# Substitutions in a minibinder against an FkbM methyltransferase domain protein

The binder covered a mostly helical surface near the N-terminus of its target, a methyltransferase FkbM domain-containing protein from Hyphomicrobiales. Two target helices and their neighbouring loops presented small, uncharged side chains among lysine, arginine and histidine residues.

Target sequence: MPTVEHLEPLRSLAPSTIIDVGANKGQFSVAARHLFPNATIHAFEPLESERRGYRSVVAEPYKLHHQALGAVKGKAPFFVASRADSSSLLVPGKNQEVAYGVSRAKTIEVEVERLAEILDPQDLVEPVLLKLDVQGAELEVLEGAETILPAVDAVYCEMSFIELYQRQPTANKVISILDRYDFVLRGVFNISRTKPFGQTQADFLFVKETKQIT

Starting minibinder, 72 residues: MSALEKAIFFIVLQTDKMTDEELEEWRKVMQTVAKIKNDKEFVEMFIEKFKAFARKNGLEKQIEELEKEMAS

Predicted starting complex, target first:
């Protein structure tokens, strides 16, 4: 699967700063580095096994953080899935297993922090891209990012049309919080389809109305 | 997707199966390819390095897919 083709919607943004939340083993960051050789990447991945791979394949400059991002600082269970890229702060639901064959393998404890407490918006070089792929915890990441979101120029977020994780927030709630920071939906890309459900997930691009009266 | 991009993607998918030594070897190569991805000789050397790794690790189908891309 070509990851650079999945990033084609981001080419015109040409970000200088990329915040890669749910970085896994670097699949997004490698493709982003290929397209944007000089961008600084702030990557967040709670699983050490995934961070080990990330460091091996993603070229600098980057900072790799071990915290899961959320609304409230603390320690929390993190549900390691049978596929590591499906791991989450949320418990996999019935539809996740039916659609993708993903089941819970184990639970570990991770540090949770607010994005607002880790990054200083004055240190972010524009344009700033926020990439969210945290398997259902996207709303909580955004709720913890109140000082960062004003400095962000685009959000690229994988969202689900059906509940894949228990108590996963709806796409409407994620859209609503982004609207409060003047983000508008600009496109939907890379639609995932499954036999029992049809369209299940997609990548959503949000941009600020920088050329319009606010 | 270019042959280089496919080779890089296949390496990313294998990192959870690599030894620390293999991870460090690929880390050095990945830093270099990010800087000089348009150097034709370097790209060819990178692809040959991937093929050698792939043969050692039972990734012959991935080699075939890569070679099909290079031929088209």
């Amino acid at each position: 699967m070509p990851t650079v083709e999945h990033l084609e919607p981001l080419r015109s943004l040409a970000p200088s700063t990329i915040i890669d939340v749910g970085a896994n083993k670097g699949q997004f960051s490698v493709a982003a580095r290929h397209l944007f050789p000089n961008a600084t990447i702030h990557a967040f991945e709670p699983l050490e096994s995934e961070r080990r791979g990330y460091r091996s394949v993603v070229a600098e400059p980057y900072k790799l953080h071990h915290q899961a991002l959320g609304a409230v600082k603390g320690k929390a269970p993190f549900f390691v899935a049978s596929r590591a890229d499906s791991s989450s702060l949320l418990v996999p639901g019935k539809n996740q297993e039916v659609a993708y064959g993903v089941s819970r393998a184990k639970t570990i404890e991770v540090e949770v922090e607010r994005l607002a407490e880790i990054l200083d918006p004055q240190d972010l070089v524009e344009p700033v891209l926020l990439k969210l792929d945290v398997q259902g915890a996207e709303l909580e990441v955004l709720e913890g990012a109140e000082t960062i979101l004003p400095a962000v120029d685009a959000v690229y977020c994988e969202m689900s049309f059906i509940e894949l994780y228990q108590r996963q927030p709806t796409a409407n709630k994620v859209i609503s919080i982004l609207d409060r920071y003047d983000f508008v939906l600009r496109g939907v890309f890379n639609i995932s389809r499954t036999k029992p459900f049809g369209q299940t997930q997609a990548d959503f691009l949000f941009v600020k109305e920088t050329k319009q009266i606010t | 997707m270019s042959a280089l991009e496919k080779a890089i993607f296949f390496i990313v998918l294998q990192t959870d199966k690599m030894t620390d030594e293999e991870l460090e070897e690929w880390r050095k190569v990945m830093q270099t390819v990010a800087k000089i991805k348009n150097d034709k000789e370097f790209v060819e050397m990178f692809i040959e390095k991937f093929k050698a790794f792939a043969r050692k690790n039972g990734l012959e189908k991935q080699i075939e897919e890569l070679e099909k891309e290079m031929a088209s």

Every structure and every effect reported here came from computational prediction, and none was measured.

In the starting model, binder helix 1 ran from target M1, V4 and H34 toward target K25 and G53. Helix 2 followed target R52, S56 and V57 and reached target R33. Binder D16 and D20 formed salt bridges with target K25 and R52, respectively. Each round altered the working design, meaning the best sequence so far, and all substitutions were in the binder.

## Round 1: L13->V and D20->E

Binder L13, in helix 1, only grazed target K25, while D20, in helix 2, paired with target R52. The variant was predicted to be affinity-preserving, and the starting sequence remained the working design. V13 stayed marginal and E20 kept the salt bridge, suggesting that the flexible arginine could reach a carboxylate on either length of side chain.

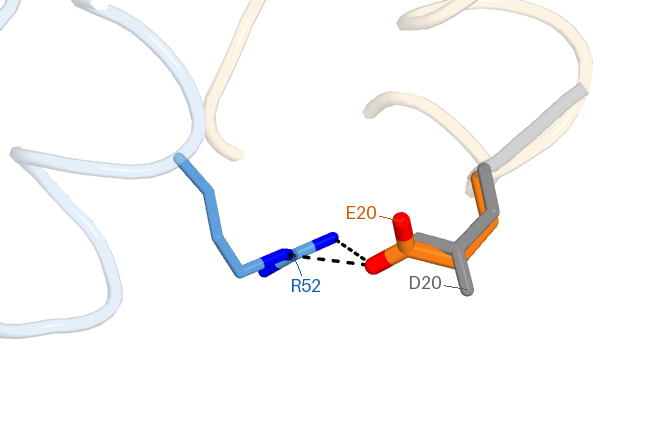
D20->E beside target R52, with the old side chain in gray, the new one in orange and the target residue in blue. Each close-up shows one of several predicted models, with close polar atoms joined by dashes; the text goes by what most predictions agree on, which may be fewer bonds.

## Round 2: F9->H and L23->F

Binder F9, in helix 1, rested against target M1. L23, in helix 2, lay against target R52 and S56, and its backbone hydrogen-bonded to the serine. For this variant, the predicted strength of binding shrank sharply, and it was set aside. No reliable pose emerged. A polar imidazole may have suited the methionine poorly, or the rigid phenyl ring may have crowded the leucine's site.

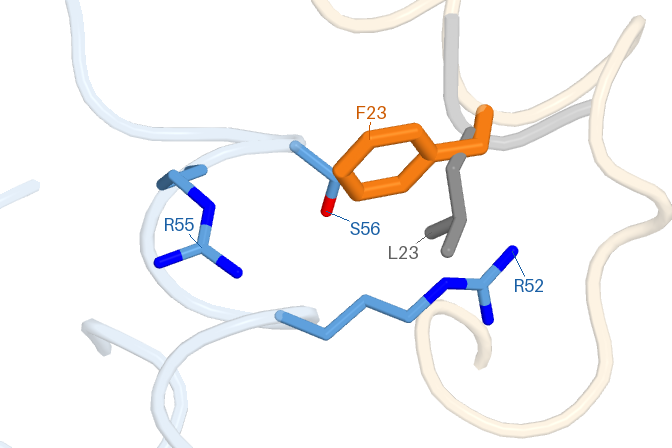
L23->F with target R52, R55 and S56.

## Round 3: F9->N and L23->V

The same binder positions, facing target M1 and target R52 and S56, received smaller side chains. In silico, the pair greatly lowered affinity and was discarded. The binder could not be placed with confidence. Asparagine offers little nonpolar surface, and valine is shorter and less helix-friendly than leucine, so either could have weakened the packing.

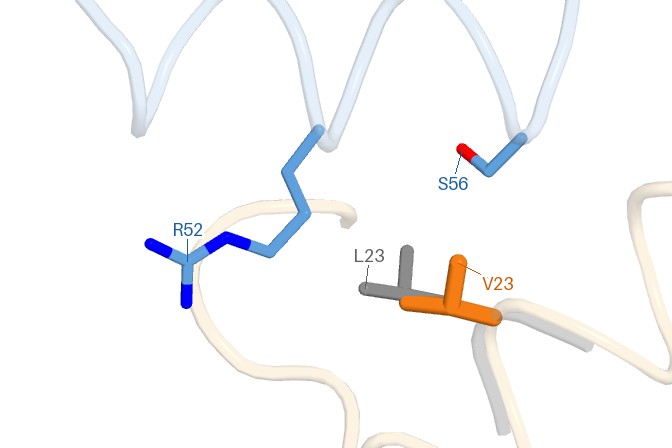
L23->V with target R52 and S56.

## Round 4: V12->I and L23->A

Binder V12, in helix 1, sat among target K25, Q27 and V57, while L23 covered target R52 and S56. The prediction classed the variant as strongly affinity-lowering, and the working design stood. With no dependable pose, the cause stayed open: isoleucine may have overfilled a snug site, or alanine may have left a gap.

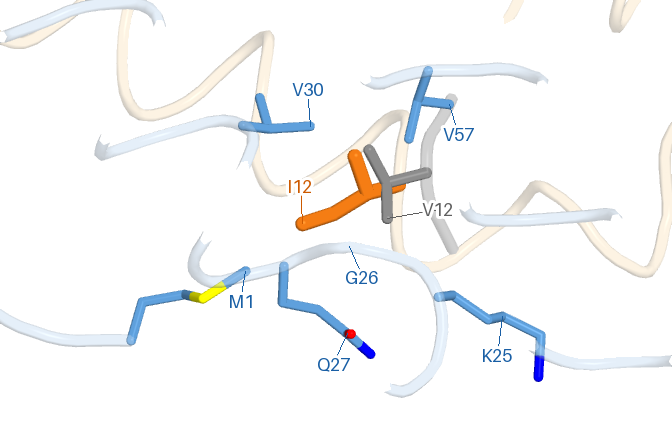
V12->I with target M1, K25, G26, Q27, V30 and V57.

## Round 5: R27->K and I36->A

Binder R27, in helix 2, touched target S56 and shared a backbone-to-backbone hydrogen bond with it. I36, in a loop, had no lasting target contact. The computed strength of binding grew markedly, and both substitutions entered the working design.

K27 still leaned on target S56, without the hydrogen bond, and A36 made no steady contact. These contacts did not explain the gain. The smaller side chains might have let helix 2 and the following loop settle more favorably, but neither could be credited alone.

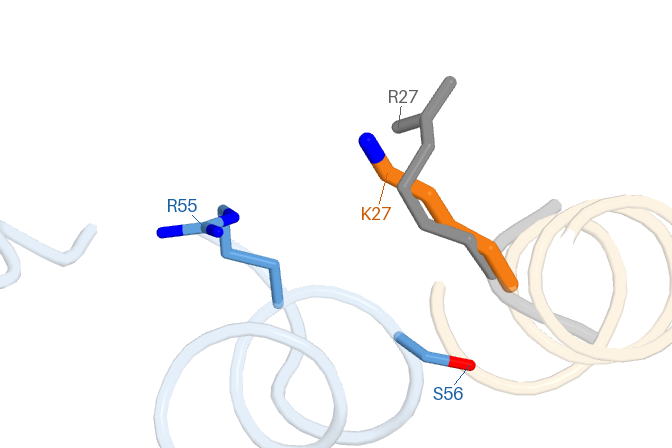
R27->K with target R55 and S56.

## Round 6: E5->N and Q31->L

In the working design, E5 of helix 1 lay against target V4 and H34. Binder Q31, in helix 2, touched target A59 and hydrogen-bonded to the backbone of target V58 and E60. The substitutions were expected to lower affinity severely and were dropped. The pose was uncertain. A leucine side chain cannot make glutamine's hydrogen bonds, and asparagine lacks glutamate's reach and charge, so both were plausible causes.

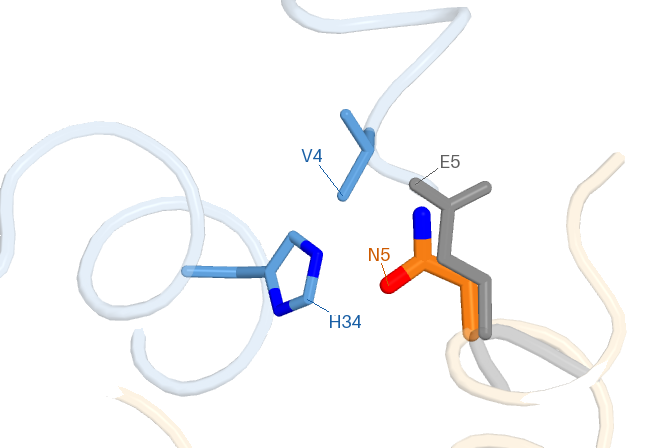
E5->N with target V4 and H34, the variant overlaid on the earlier design's pose.

## Round 7: F9->V and D16->F

Binder F9 contacted target M1, and D16, at the end of helix 1, rested on target K25. The variant was modelled as strongly affinity-lowering and was not kept. The binder adopted a different pose, with V9 on target L185 and G187 and F16 on target L164, Q168 and I175. Moving the aromatic ring along the helix may have weakened the original fit while creating a competing hydrophobic patch.

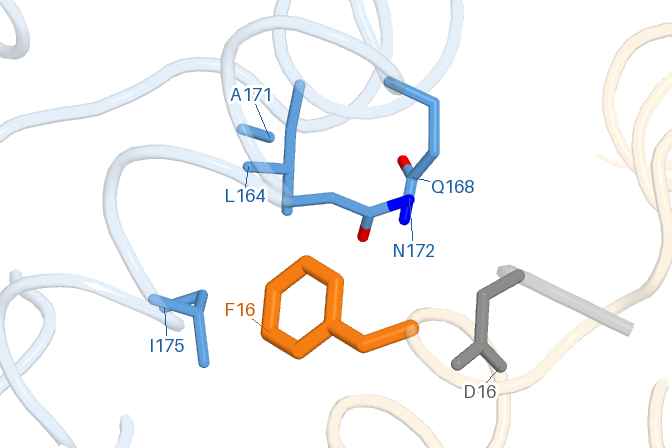
D16->F with target L164, Q168, A171, N172 and I175, the earlier binder overlaid on the variant's pose.

## Round 8: F9->M and L23->A

Binder F9 and L23 supplied the packing against target M1 and target R52 and S56, respectively. Predicted binding weakened greatly, leaving the working design unchanged. M9 met target T3 and Q27, A23 hardly reached target S56, and binder M18 lost its backbone hydrogen bond to target R52. New contacts with target H34 and V30 apparently could not offset the looser fit around the arginine.

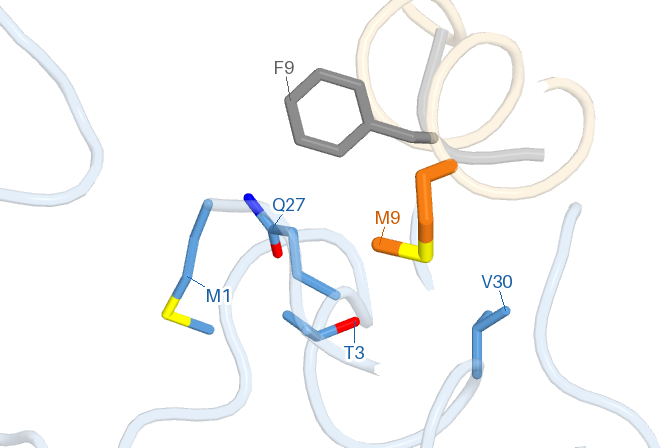
F9->M with target M1, T3, Q27 and V30.

## Round 9: E5->L and K27->D

Binder E5 touched target V4 and H34, and K27 touched target S56. In silico, affinity fell steeply, and the pair was rejected. In a shifted pose, L5 retained only target V4, while D27 stayed on the serine. Binder D39 gained a salt bridge to target R11, but T15 left target G53, and L23 and Q31 each lost a hydrogen bond. The shift seemed to cost more than it returned.

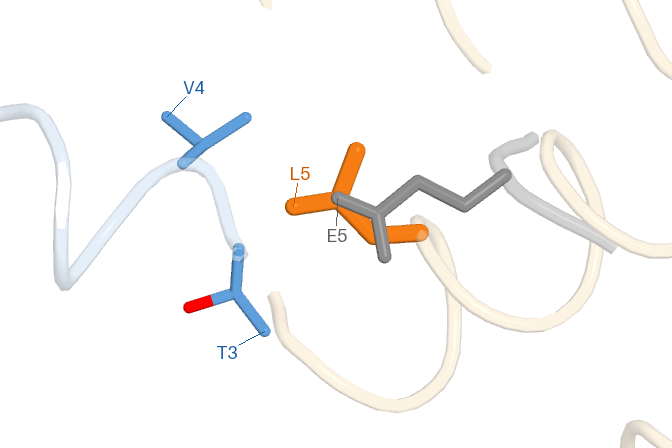
E5->L with target T3 and V4, the earlier binder overlaid on the variant's pose.

## Round 10: F9->L and K27->R

Binder F9 lay on target M1, and K27, here returned to its starting identity, lay on target S56. The variant was predicted to be strongly affinity-lowering and was set aside. L9 kept the methionine contact and R27 recovered its backbone hydrogen bond. However, binder M1, Q31 and A34 lost interactions with target E5, V58 and R33, respectively. This was consistent with a preference for lysine at position 27, although the missing ring at position 9 could equally have been responsible.

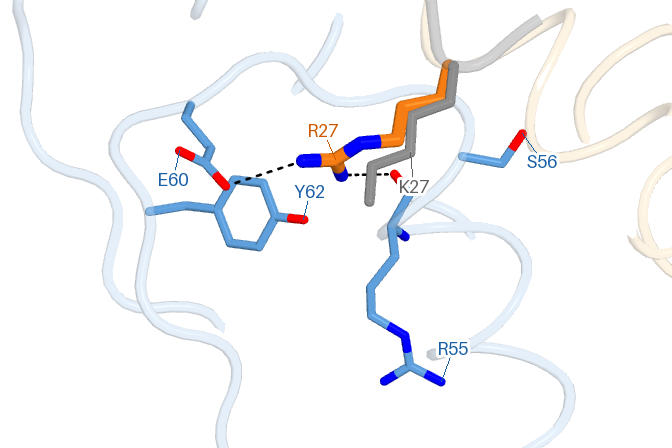
K27->R with target R55, S56, E60 and Y62.

## Round 11: T19->S and K35->R

Binder T19, in the loop between helices 1 and 2, brushed target R52, and K35, at the end of helix 2, brushed target N38. The computed strength of binding persisted at about the same level, and neither substitution was adopted. S19 remained peripheral. R35 hydrogen-bonded to target N38 and the backbone of target P37, while binder L23 lost its backbone bond. Hydrogen bonds at an interface rim compete with water, which may explain the lack of a net gain.

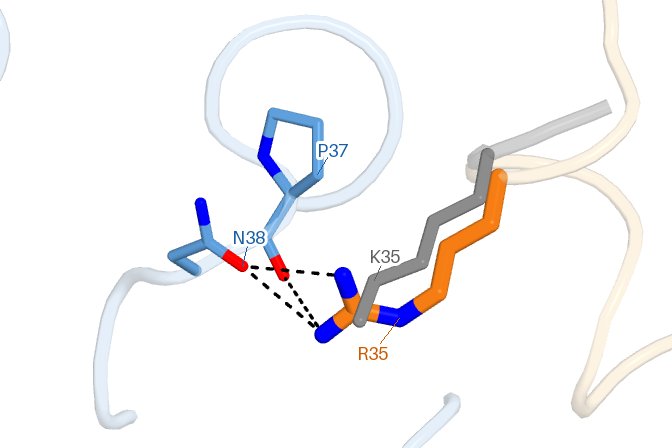
K35->R with target P37 and N38.

## Round 12: L23->Y and Q31->N

Binder L23 sat against target R52 and S56, and Q31 reached the backbone of target V58 and E60. The pair was expected to reduce affinity greatly and was discarded. No trustworthy pose was available. As in round 2, an aromatic ring may have fitted position 23 poorly, and the shorter amide may also have fallen short of the target backbone.

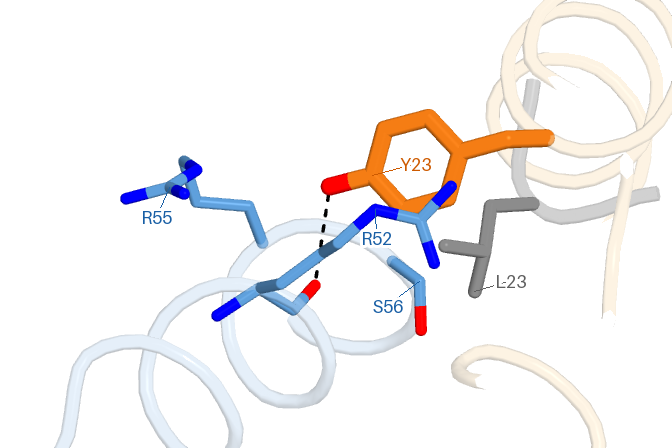
L23->Y with target R52, R55 and S56.

## Round 13: E5->M and L23->D

Binder E5 met target V4 and H34 at one end of the site, and L23 met target R52 and S56 at the other. Modelling marked the variant as strongly affinity-lowering, so the working design stood. M5 moved to target T3. D23 touched the arginine and hydrogen-bonded to the serine, but formed no salt bridge. Binder V12 lost target V57, and D39 approached the like-charged target E8. A polar contact seemed a poor replacement for leucine packing, though that change was not tested alone.

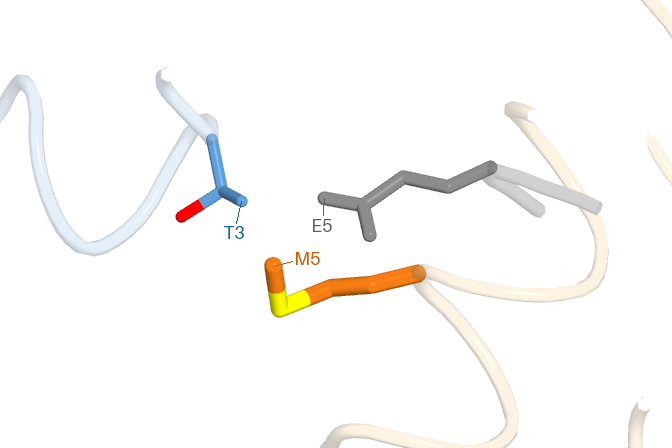
E5->M with target T3, the earlier binder overlaid on the variant's pose.

## Round 14: V12->F and A34->L

Binder V12 was surrounded by target K25, Q27, V30 and V57, and A34, in helix 2, lay against target R33 and P37. The predicted strength of binding dropped sharply, and the variant was not carried forward. Its placement was unreliable. Both substitutions added bulk where small residues already reached the target, so crowding was a likely cause.

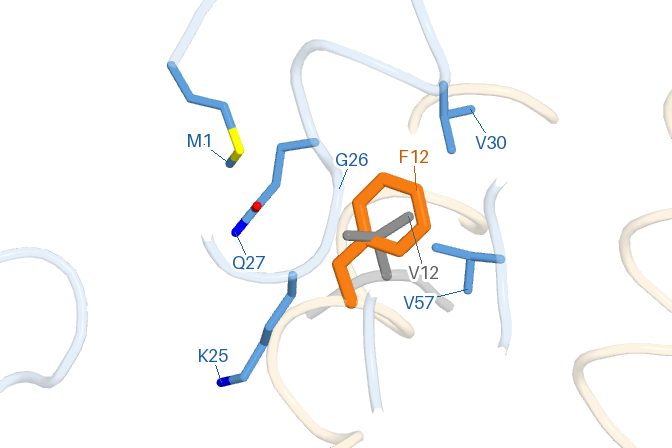
V12->F with target M1, K25, G26, Q27, V30 and V57.

## Round 15: D20->G and L23->A

Binder D20 and L23 both engaged target R52, one through charge and the other through packing. In silico, the pair lowered affinity by a wide margin and was dropped. No convincing pose was found. Removing both side chains probably left the arginine with little to hold, and glycine may also have loosened the start of helix 2.

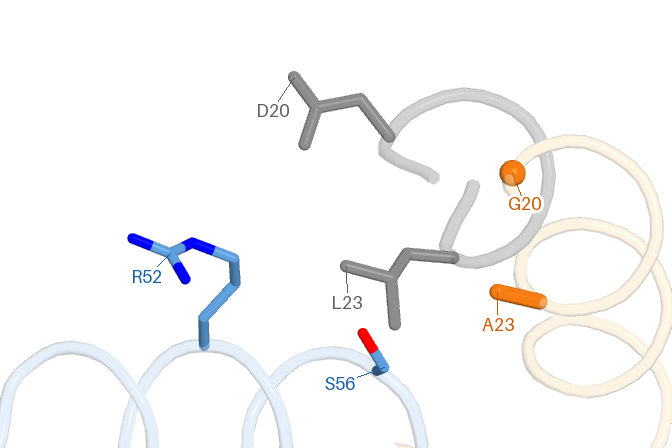
L23->A and D20->G with target R52 and S56.

## Round 16: E5->F and T15->V

In binder helix 1, E5 contacted target V4 and H34, and T15 covered target G53. The variant was computed to be strongly affinity-lowering and was rejected. Both positions kept their partners, with F5 adding target V30 and A31 and V15 adding target K25. Yet binder M1, M18 and L23 all lost backbone hydrogen bonds to the target. The extra nonpolar contact may have come at the expense of the overall fit.

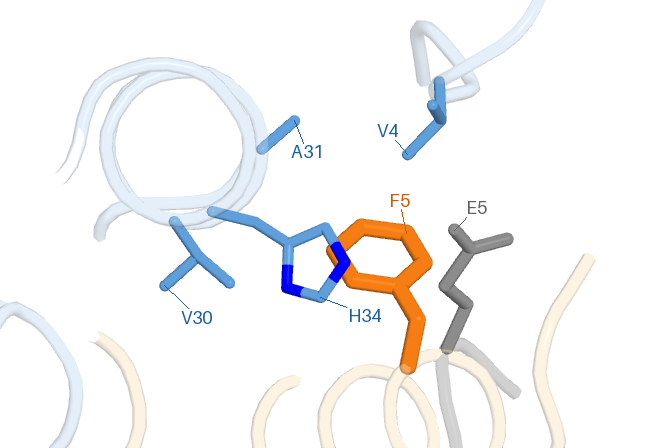
E5->F with target V4, V30, A31 and H34.

## Round 17: M18->L and V29->I

Binder M18, in the loop after helix 1, hydrogen-bonded through its backbone to target R52. V29, in helix 2, had no consistent target contact. For this variant, the predicted strength of binding grew, and it became the working design.

L18 kept the backbone bond, and I29 still made no steady contact. The pose shifted, bringing binder I8 onto target Q27, V30 and A31, while V12 left target V57 and binder M1 and L23 lost their backbone bonds. The substitutions may have acted indirectly through the binder's own packing, and their contributions could not be separated.

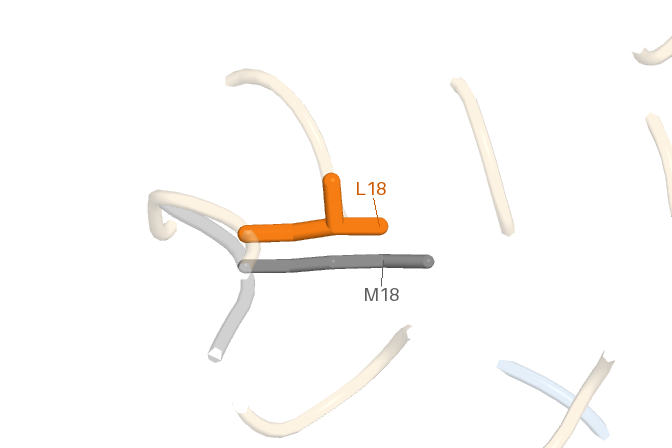
M18->L, with no target residue near enough to be drawn.

## Round 18: I8->T and F9->V

In helix 1, binder I8 now rested on target Q27, V30 and A31, beside F9 on target M1. The pair was expected to lower affinity substantially and was not kept. T8 retained only target V30, V9 moved to target V4, and binder F42 lost target V30. Binder D16 no longer sat near the like-charged target E50, but that relief apparently counted for less than the lost nonpolar packing.

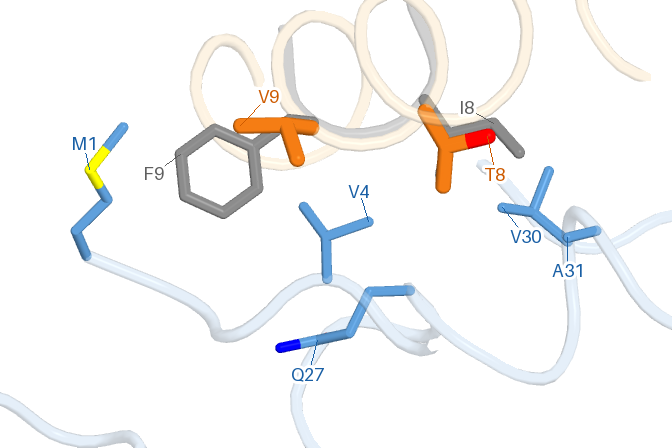
I8->T and F9->V with target M1, V4, Q27, V30 and A31.

## The design with M18->L, R27->K, V29->I and I36->A

The best design was the one from round 17, which also carried the substitutions from round 5. It was predicted to bind far better than the start, with a confidently modelled interface.

Final sequence: MSALEKAIFFIVLQTDKLTDEELEEWKKIMQTVAKAKNDKEFVEMFIEKFKAFARKNGLEKQIEELEKEMAS

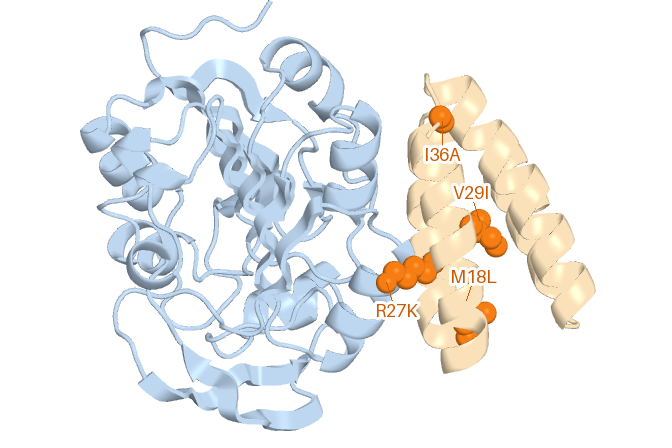
The whole final complex, with the target in pale blue, the binder in pale orange and the side chains that differ from the start as orange spheres.

## What the predictions favored

Because substitutions came in pairs, preferences at single positions remained inferences. On binder helix 1, the predictions favored a nonpolar face: I8 on target Q27, V30 and A31, aromatic F9 on target M1, I11 on target V57, and compact V12 against target K25 and Q27. Polar residues flanked it, with binder E5 at target V4, T15 over target G53 and D16 paired with target K25.

Target R52 was best served by a backbone hydrogen bond from binder position 18, an acid at 20 (aspartate or glutamate) and leucine at 23. In the final model, binder L23, W26 and K27 covered target S56, and M30 covered target V57. From helix 3, D39 paired with target R11 and F42 lay on target V30 and H34, though neither position was varied.

The predictions disfavored every variant that replaced binder E5, F9 or L23, enlarged V12 or made I8 polar, and additional contacts did not reliably help. They favored keeping those side chains while making modest substitutions beside or behind the binding face, namely K27 with A36 and L18 with I29.